The target is a phosphoribulokinase/uridine kinase domain-containing protein from Candidatus Roizmanbacteria.

Target sequence: MKPLTIIAQEIHKLQTKKPCVIVAIDGRSGSGKSSFAKKLQEFLPESRIVHLDEFDLYEGSPNIQRLIEKVISPLITNSKKAEIVILEGVFALREKLLAYYDYKIWVDCPKEIGFERGLKRDIALNGIDNSDRWRDYWLPKEEEYIASENPHAKADVVVDGNM

Starting minibinder: MTELQKTAIEMLREDFEDVREEGKELIKEAKEKGLDISELERLLKEFEEEANELFAKYPDNPYKLARNVGYAMWFFLRDVRREIKELENLQ

Predicted structure:
Amino acid sequence: MKPLTIIAQEIHKLQTKKPCVIVAIDGRSGSGKSSFAKKLQEFLPESRIVHLDEFDLYEGSPNIQRLIEKVISPLITNSKKAEIVILEGVFALREKLLAYYDYKIWVDCPKEIGFERGLKRDIALNGIDNSDRWRDYWLPKEEEYIASENPHAKADVVVDGNM
Amino acid sequence: MTELQKTAIEMLREDFEDVREEGKELIKEAKEKGLDISELERLLKEFEEEANELFAKYPDNPYKLARNVGYAMWFFLRDVRREIKELENLQ
Repeated sequence: MKPLTIIAQEIHKLQTKKPCVIVAIDGRSGSGKSSFAKKLQEFLPESRIVHLDEFDLYEGSPNIQRLIEKVISPLITNSKKAEIVILEGVFALREKLLAYYDYKIWVDCPKEIGFERGLKRDIALNGIDNSDRWRDYWLPKEEEYIASENPHAKADVVVDGNM
Repeated sequence: MTELQKTAIEMLREDFEDVREEGKELIKEAKEKGLDISELERLLKEFEEEANELFAKYPDNPYKLARNVGYAMWFFLRDVRREIKELENLQ
């Protein structure tokens, strides 16, 4: 498994080639993506993290198209100086988004561990028990995405979310 | 609230309008088929009310909005499509 310091070094090298470097971090809900992004940011001090959970990425084409037009493309075209943007969230490595990324990371985690941690966090953040919606809506969408698009195979590096 | 967070809320509102319009088109098609659309119109009204309440309740919280309005949009379209299928089977 590639060390975090080497991953950060590879990302930093990309800044010599272009003004805005987009790093995507994907993984199951509860996989440790946010923690990994924060650790990575400690080695990339002028980077910023964008949390995709704040955007509606669960719909089809129109949501992805809007994310590209209103978020990703402006980040690329409006960068004032060398900048690293870490886009973190489930579905980050969807097929239509891959071409915009300079470095792609999959944070690996067993499905059952990710599910339990993700649901617990969602309940804490929303203040209500959404277990039925997670079981019947969210988890099936995540697993369908993983099975059909193989995001871990699209990443430049796979890291262990439990380490 | 950051500019990207403001953008997230704007995008979600646009997504809501698209789903609302899709529901209206499905109901229009059902009406043209001669189906009883009263339940479909109730589903649309409840969806609009729920979404507006969520936007008012969480005006600066894109995470809670994305989660809750996203669920509302998905359940609304699912319920409309189910109802239309059931109505067609009764014809």

All structures and binding effects here are model predictions, not experimental measurements.

The first design mutates the binder with M11->E, and it ranks far lower than the start. M11, on helix 1, lies against the target's F55, R66, L67 and K70. The mutant cannot be placed reliably, but a plausible reading is that this partly hydrophobic patch tolerates a carboxylate poorly, even with two basic residues nearby.

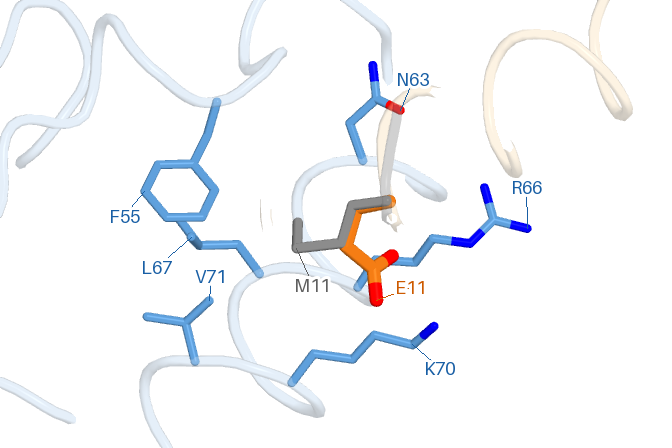
M11->E laid onto the earlier pose near target F55, R66, L67 and K70, with the old side chain gray, the new one orange and target residues blue. These views use one predicted model apiece and draw its polar contacts as dashes; the text goes by what most predictions agree on, which may be fewer bonds.

Q5->Y/Y63->Q/W74->I gives a predicted loss. In the starting binder, Q5 hydrogen-bonds to the target's E54. On helix 3, Y63 touches target D53 and L125 and hydrogen-bonds to D122, while W74 rests on Y137. The new pose is uncertain, and the loss cannot be assigned to any one mutation.

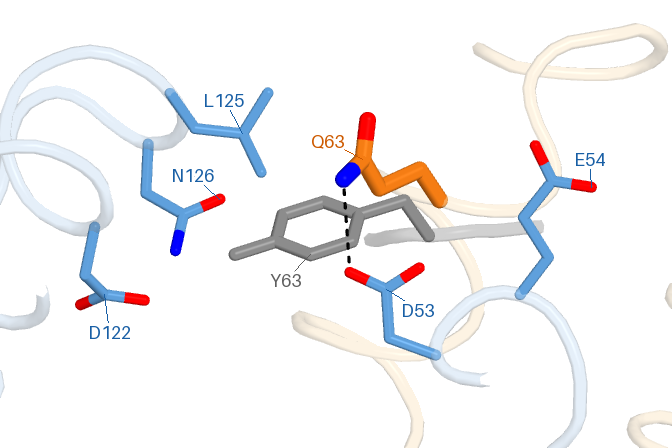
Y63->Q near target D53, D122 and L125.

With E14->D/P62->Q, the binder ranks worse. E14 forms salt bridges with the target's R66 and K70, whereas the shorter aspartate keeps only the one to K70, though it still touches R66. Both proline and glutamine at 62 contact target E54. The missing bridge may matter, but the proline replacement could contribute too.

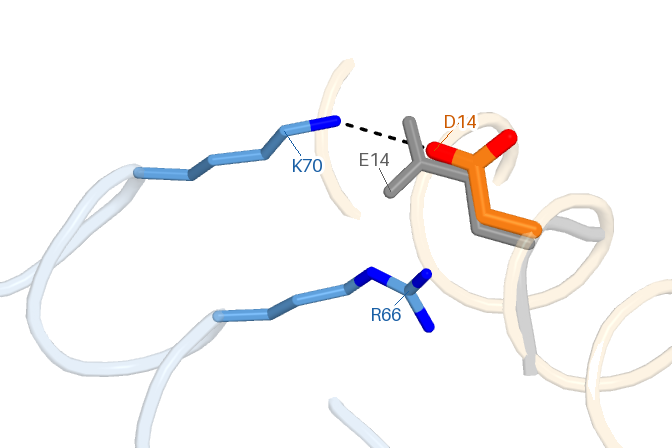
E14->D beside target R66 and K70.

A66->F is computed to be unfavorable. The binder's alanine just grazes the target stretch from D53 to D56. No dependable pose emerges for the mutant, though a phenyl ring may be too bulky so close to this acidic surface.

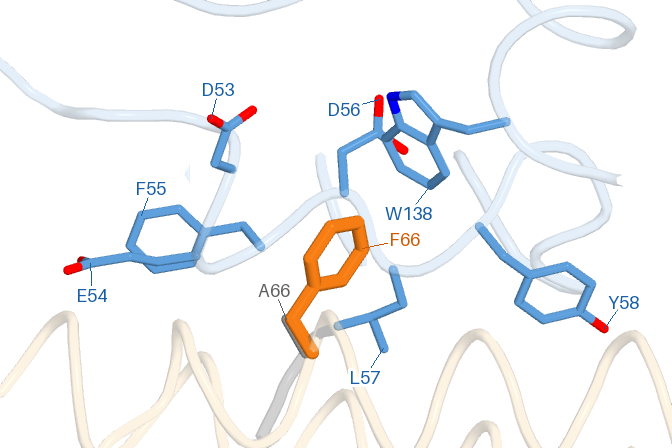
A66->F near target D53, E54, F55 and D56.

For T7->E/M11->D, the predicted loss is large. T7 originally leans on the target's K70, next to the patch that M11 covers. The mutant's placement is unresolved and the two effects cannot be separated, but the result agrees with the earlier acid at position 11.

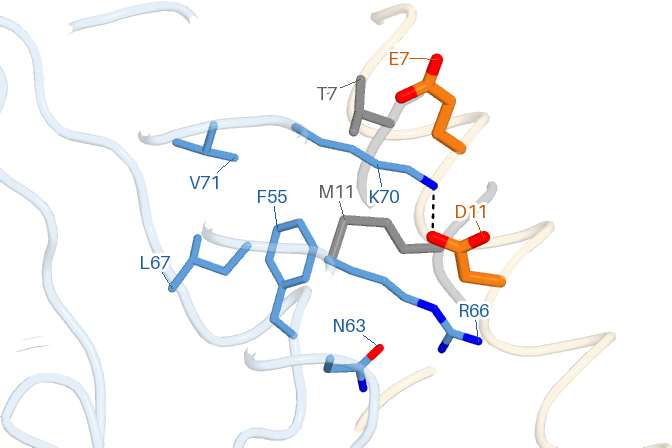
T7->E/M11->D near target F55, R66, L67 and K70.

E14->R/Y63->V ranks far worse, again without a trustworthy pose. Arginine puts a positive charge where E14 paired with the target's R66 and K70, and valine removes the ring that met D53 and L125. Either could be costly. The starting binder remains the running best.

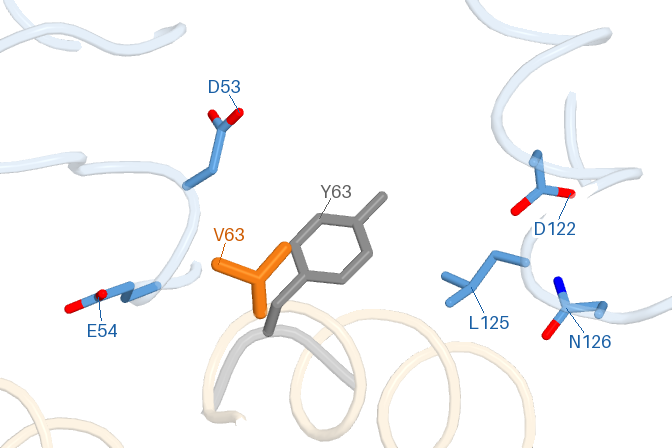
Y63->V near target D53, D122 and L125.

L12->R is predicted to be beneficial. Leucine offers only a nonpolar surface to the target's D56, while arginine keeps that contact and adds a salt bridge, which likely explains the gain. Elsewhere, binder A66 settles against D56 and binder N68 gains a hydrogen bond to target R133. This becomes the running best.

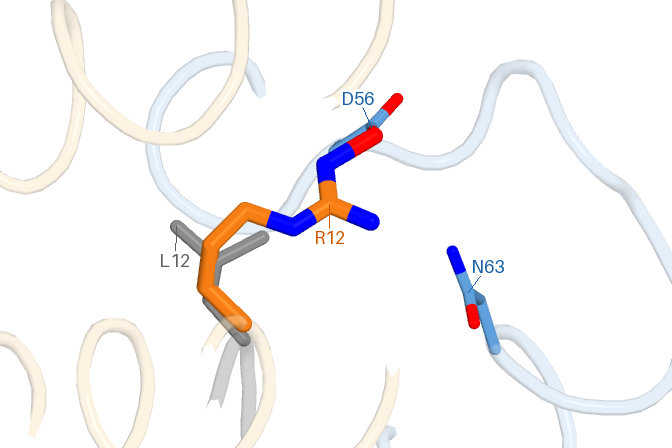
L12->R beside target D56 and N63.

Adding Y63->F/F75->A ranks higher still, and both mutations carry forward. In the running best, Y63 touches target D53 and L125 but no longer hydrogen-bonds to D122, so its hydroxyl may be dispensable. Phenylalanine retains the D53 contact. F75 only brushes target D136 and Y137, and alanine has no steady partner. Binder R12 gains a hydrogen bond to the target's F55 backbone, and binder W74 now reaches D136. Neither mutation can be credited alone.

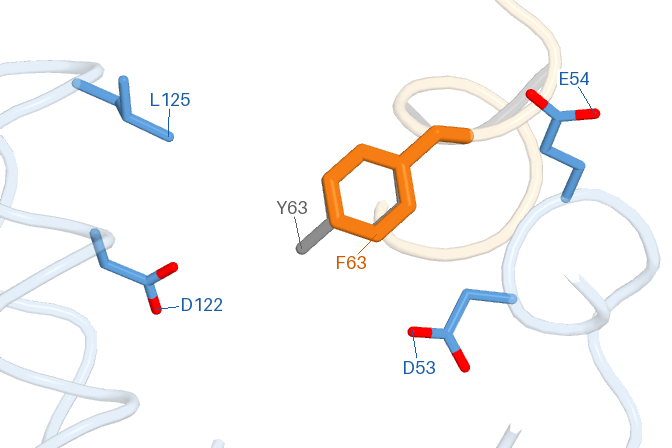
Y63->F near target D53, D122 and L125.

P62->M/G70->K is computed to be strongly unfavorable. Methionine keeps proline's contact with target E54, and lysine lies against Y137, where glycine only skimmed D56 and Y137. However, binder Q5 loses its hydrogen bond to E54, and binder A66 comes away from E54 and D56. The longer side chains may disturb the close seating of helix 3.

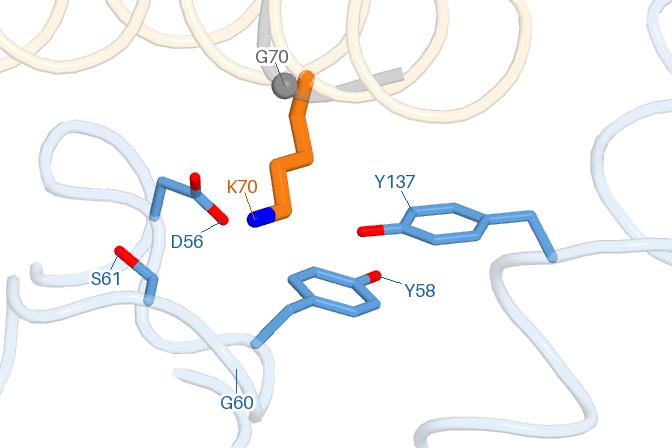
G70->K near target D56, Y58 and Y137.

A large predicted loss follows A66->Q/R78->F. Glutamine touches target D53 instead of alanine's partners, E54 and D56. R78 hardly meets target D136, and phenylalanine finds no lasting contact. The binder shifts, losing the hydrogen bonds from Q5 to E54 and from R12 to the F55 backbone. Together with A66->F, this suggests limited room at 66, although position 78 may share responsibility.

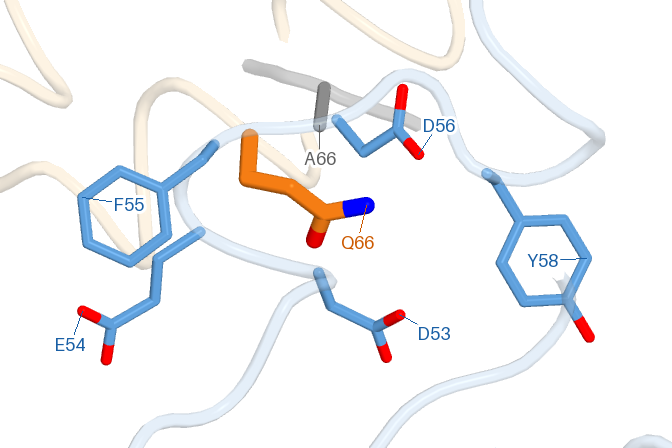
A66->Q near target D53, E54 and D56.

D18->Y/Y71->I ranks much lower than the running best. The binder gives up D18's salt bridge to target R66, and tyrosine makes no steady contact in its place. Y71 spans the target's R133 and Y137, while isoleucine meets N130 in a shifted pose. Some new contacts form, but Q5 and R12 again lose their hydrogen bonds. Removing either the charge pair or the ring could have unseated the binder.

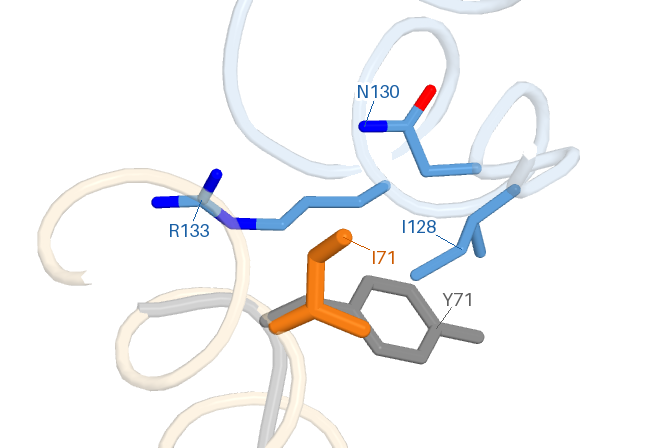
Y71->I near target I128, N130 and R133, with the old binder laid onto the new pose.

D15->S/L40->M/A51->V yields a predicted gain. D15 has a salt bridge to target R66, but serine hydrogen-bonds to E59, N63 and R66, and binder R12 adds a salt bridge to E59. A small neutral hydroxyl plausibly suits this mix of charges better than an acid. Positions 40 and 51, on helix 2, have no steady target contact before or after, though indirect effects are possible. All three mutations join the running best.

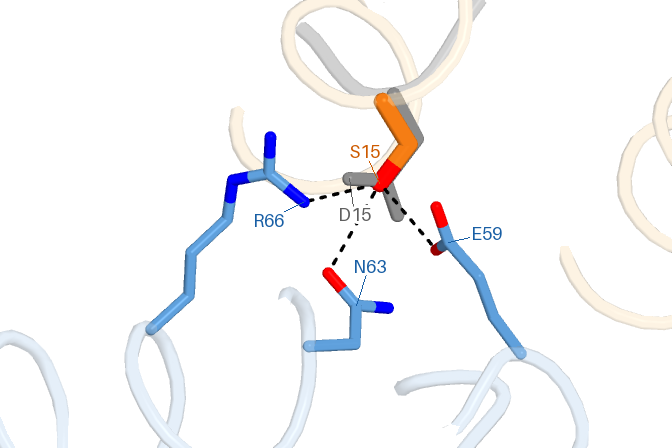
D15->S among target E59, N63 and R66.

E86->R is predicted to be neutral and is not kept. Neither side chain at this helix 3 position engages the target. A salt bridge appears between binder E10 and target K70, with no evident benefit.

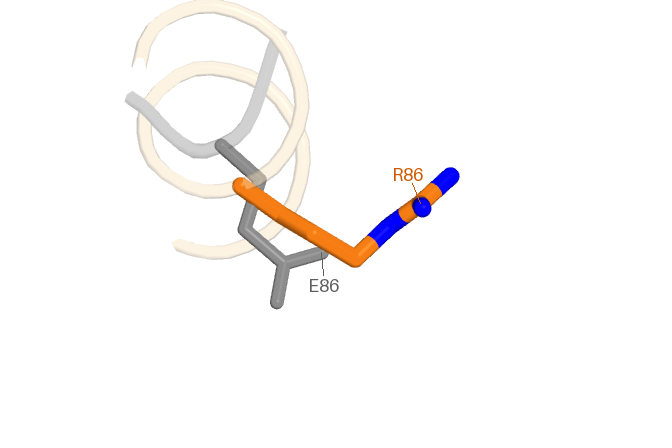
E86->R, with no target residue close enough to draw.

With M11->W/N68->A, the design ranks far worse. Tryptophan keeps methionine's contacts with target F55 and R66, adds N63 and L67, and hydrogen-bonds to the F55 backbone. But it leaves K70, and binder contacts from L4 to V71, T7 to K70 and S15 to E59 disappear, perhaps because the rigid ring disturbs helix 1. Alanine at 68 also gives up the hydrogen bond to target R133 and merely grazes I128, so the cause may be shared.

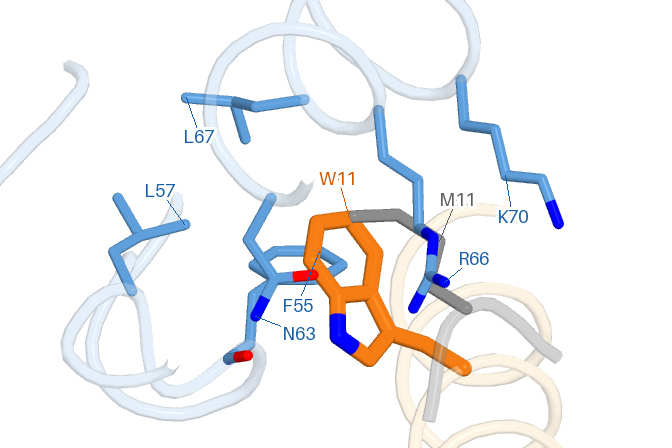
M11->W near target F55, N63, R66, L67 and K70.

E88->L leaves the ranking essentially unchanged, and the running best stands. Neither residue has a steady target contact, which probably explains the indifference.

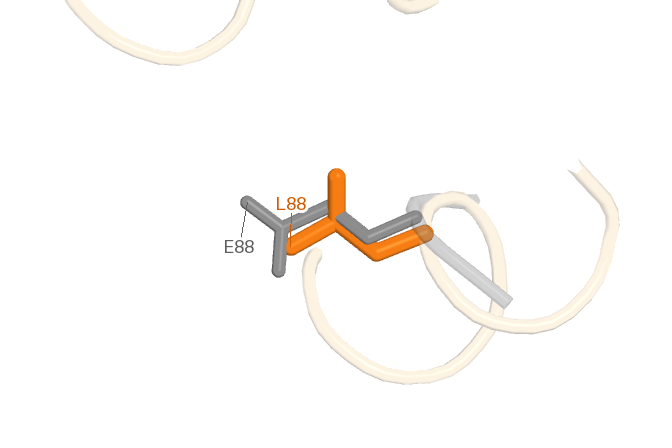
E88->L, with no target residue in drawing range.

R67->V is predicted to be deleterious. The binder's arginine forms a salt bridge with target D122 and lies against W138, while valine keeps only the W138 contact. New polar contacts from binder E10, R12 and K64 apparently do not make up for the lost charge pair.

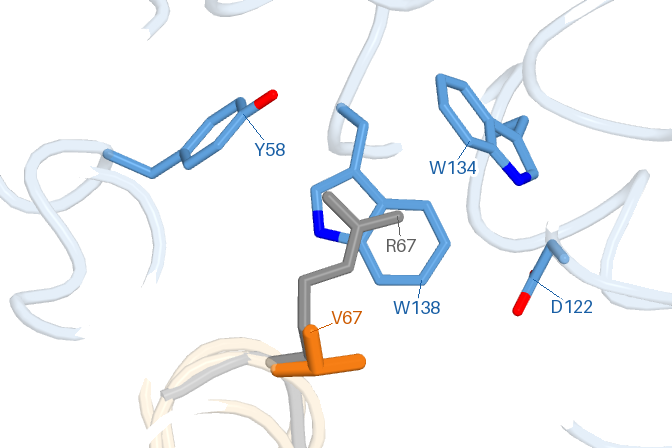
R67->V near target D122, W134 and W138.

S15->T/Y71->S/W74->L comes out as a large predicted loss. Threonine keeps only the N63 hydrogen bond, dropping target E59 and R66. Serine at 71 hydrogen-bonds to target R133 but leaves Y137, and leucine at 74 holds Y137 but not D136. Binder Q5 and R12 also lose polar contacts. Both binding helices are affected, so no single cause stands out.

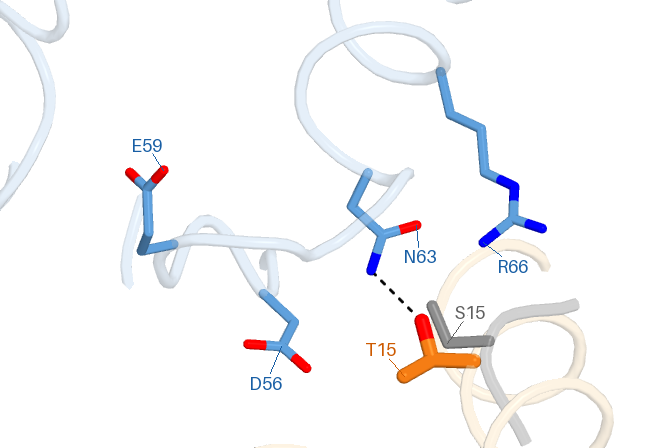
S15->T near target E59, N63 and R66.

The best design overall carries L12->R/D15->S/L40->M/A51->V/Y63->F/F75->A. It ranks far higher than the start, and its interface is predicted with confidence.

Its sequence is: MTELQKTAIEMRRESFEDVREEGKELIKEAKEKGLDISEMERLLKEFEEEVNELFAKYPDNPFKLARNVGYAMWAFLRDVRREIKELENLQ

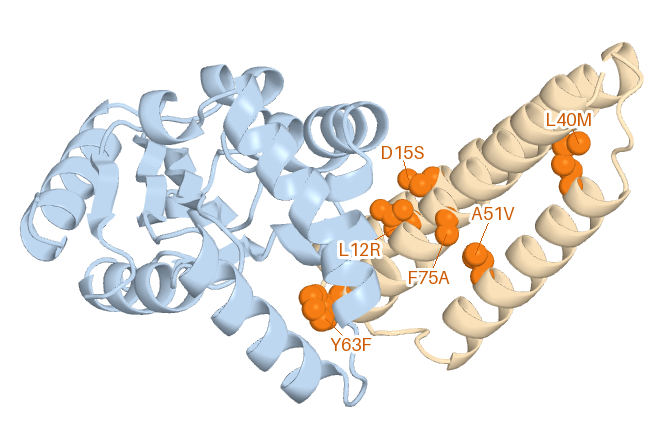
The final complex, with the target pale blue, the binder pale orange and the side chains that differ from the start as orange spheres.

The predictions favor a binder that meets this target with helices 1 and 3. On helix 1, they favor flexible, nonpolar M11 against target F55, R66 and K70, and arginine at 12 for D56 and E59. Serine at 15 suits the target's E59, N63 and R66, while acidic E14 pairs with R66 and K70 and D18 with R66. Binder Q5's hydrogen bond to E54 is worth preserving, as several weaker designs lose it.

On helix 3, the predictions favor arginine at 67 for target D122, small residues at 66 and 70, and aromatics at 63, 71 and 74 against target D53, R133, D136 and Y137. They argue against an acid at 11, bulk at 66 and giving up the charge at 67. The preferences at 5, 14, 15, 18, 63, 70, 71 and 74 are less certain because they come from combined mutations, and the substitutions tried at 86 and 88 make little predicted difference.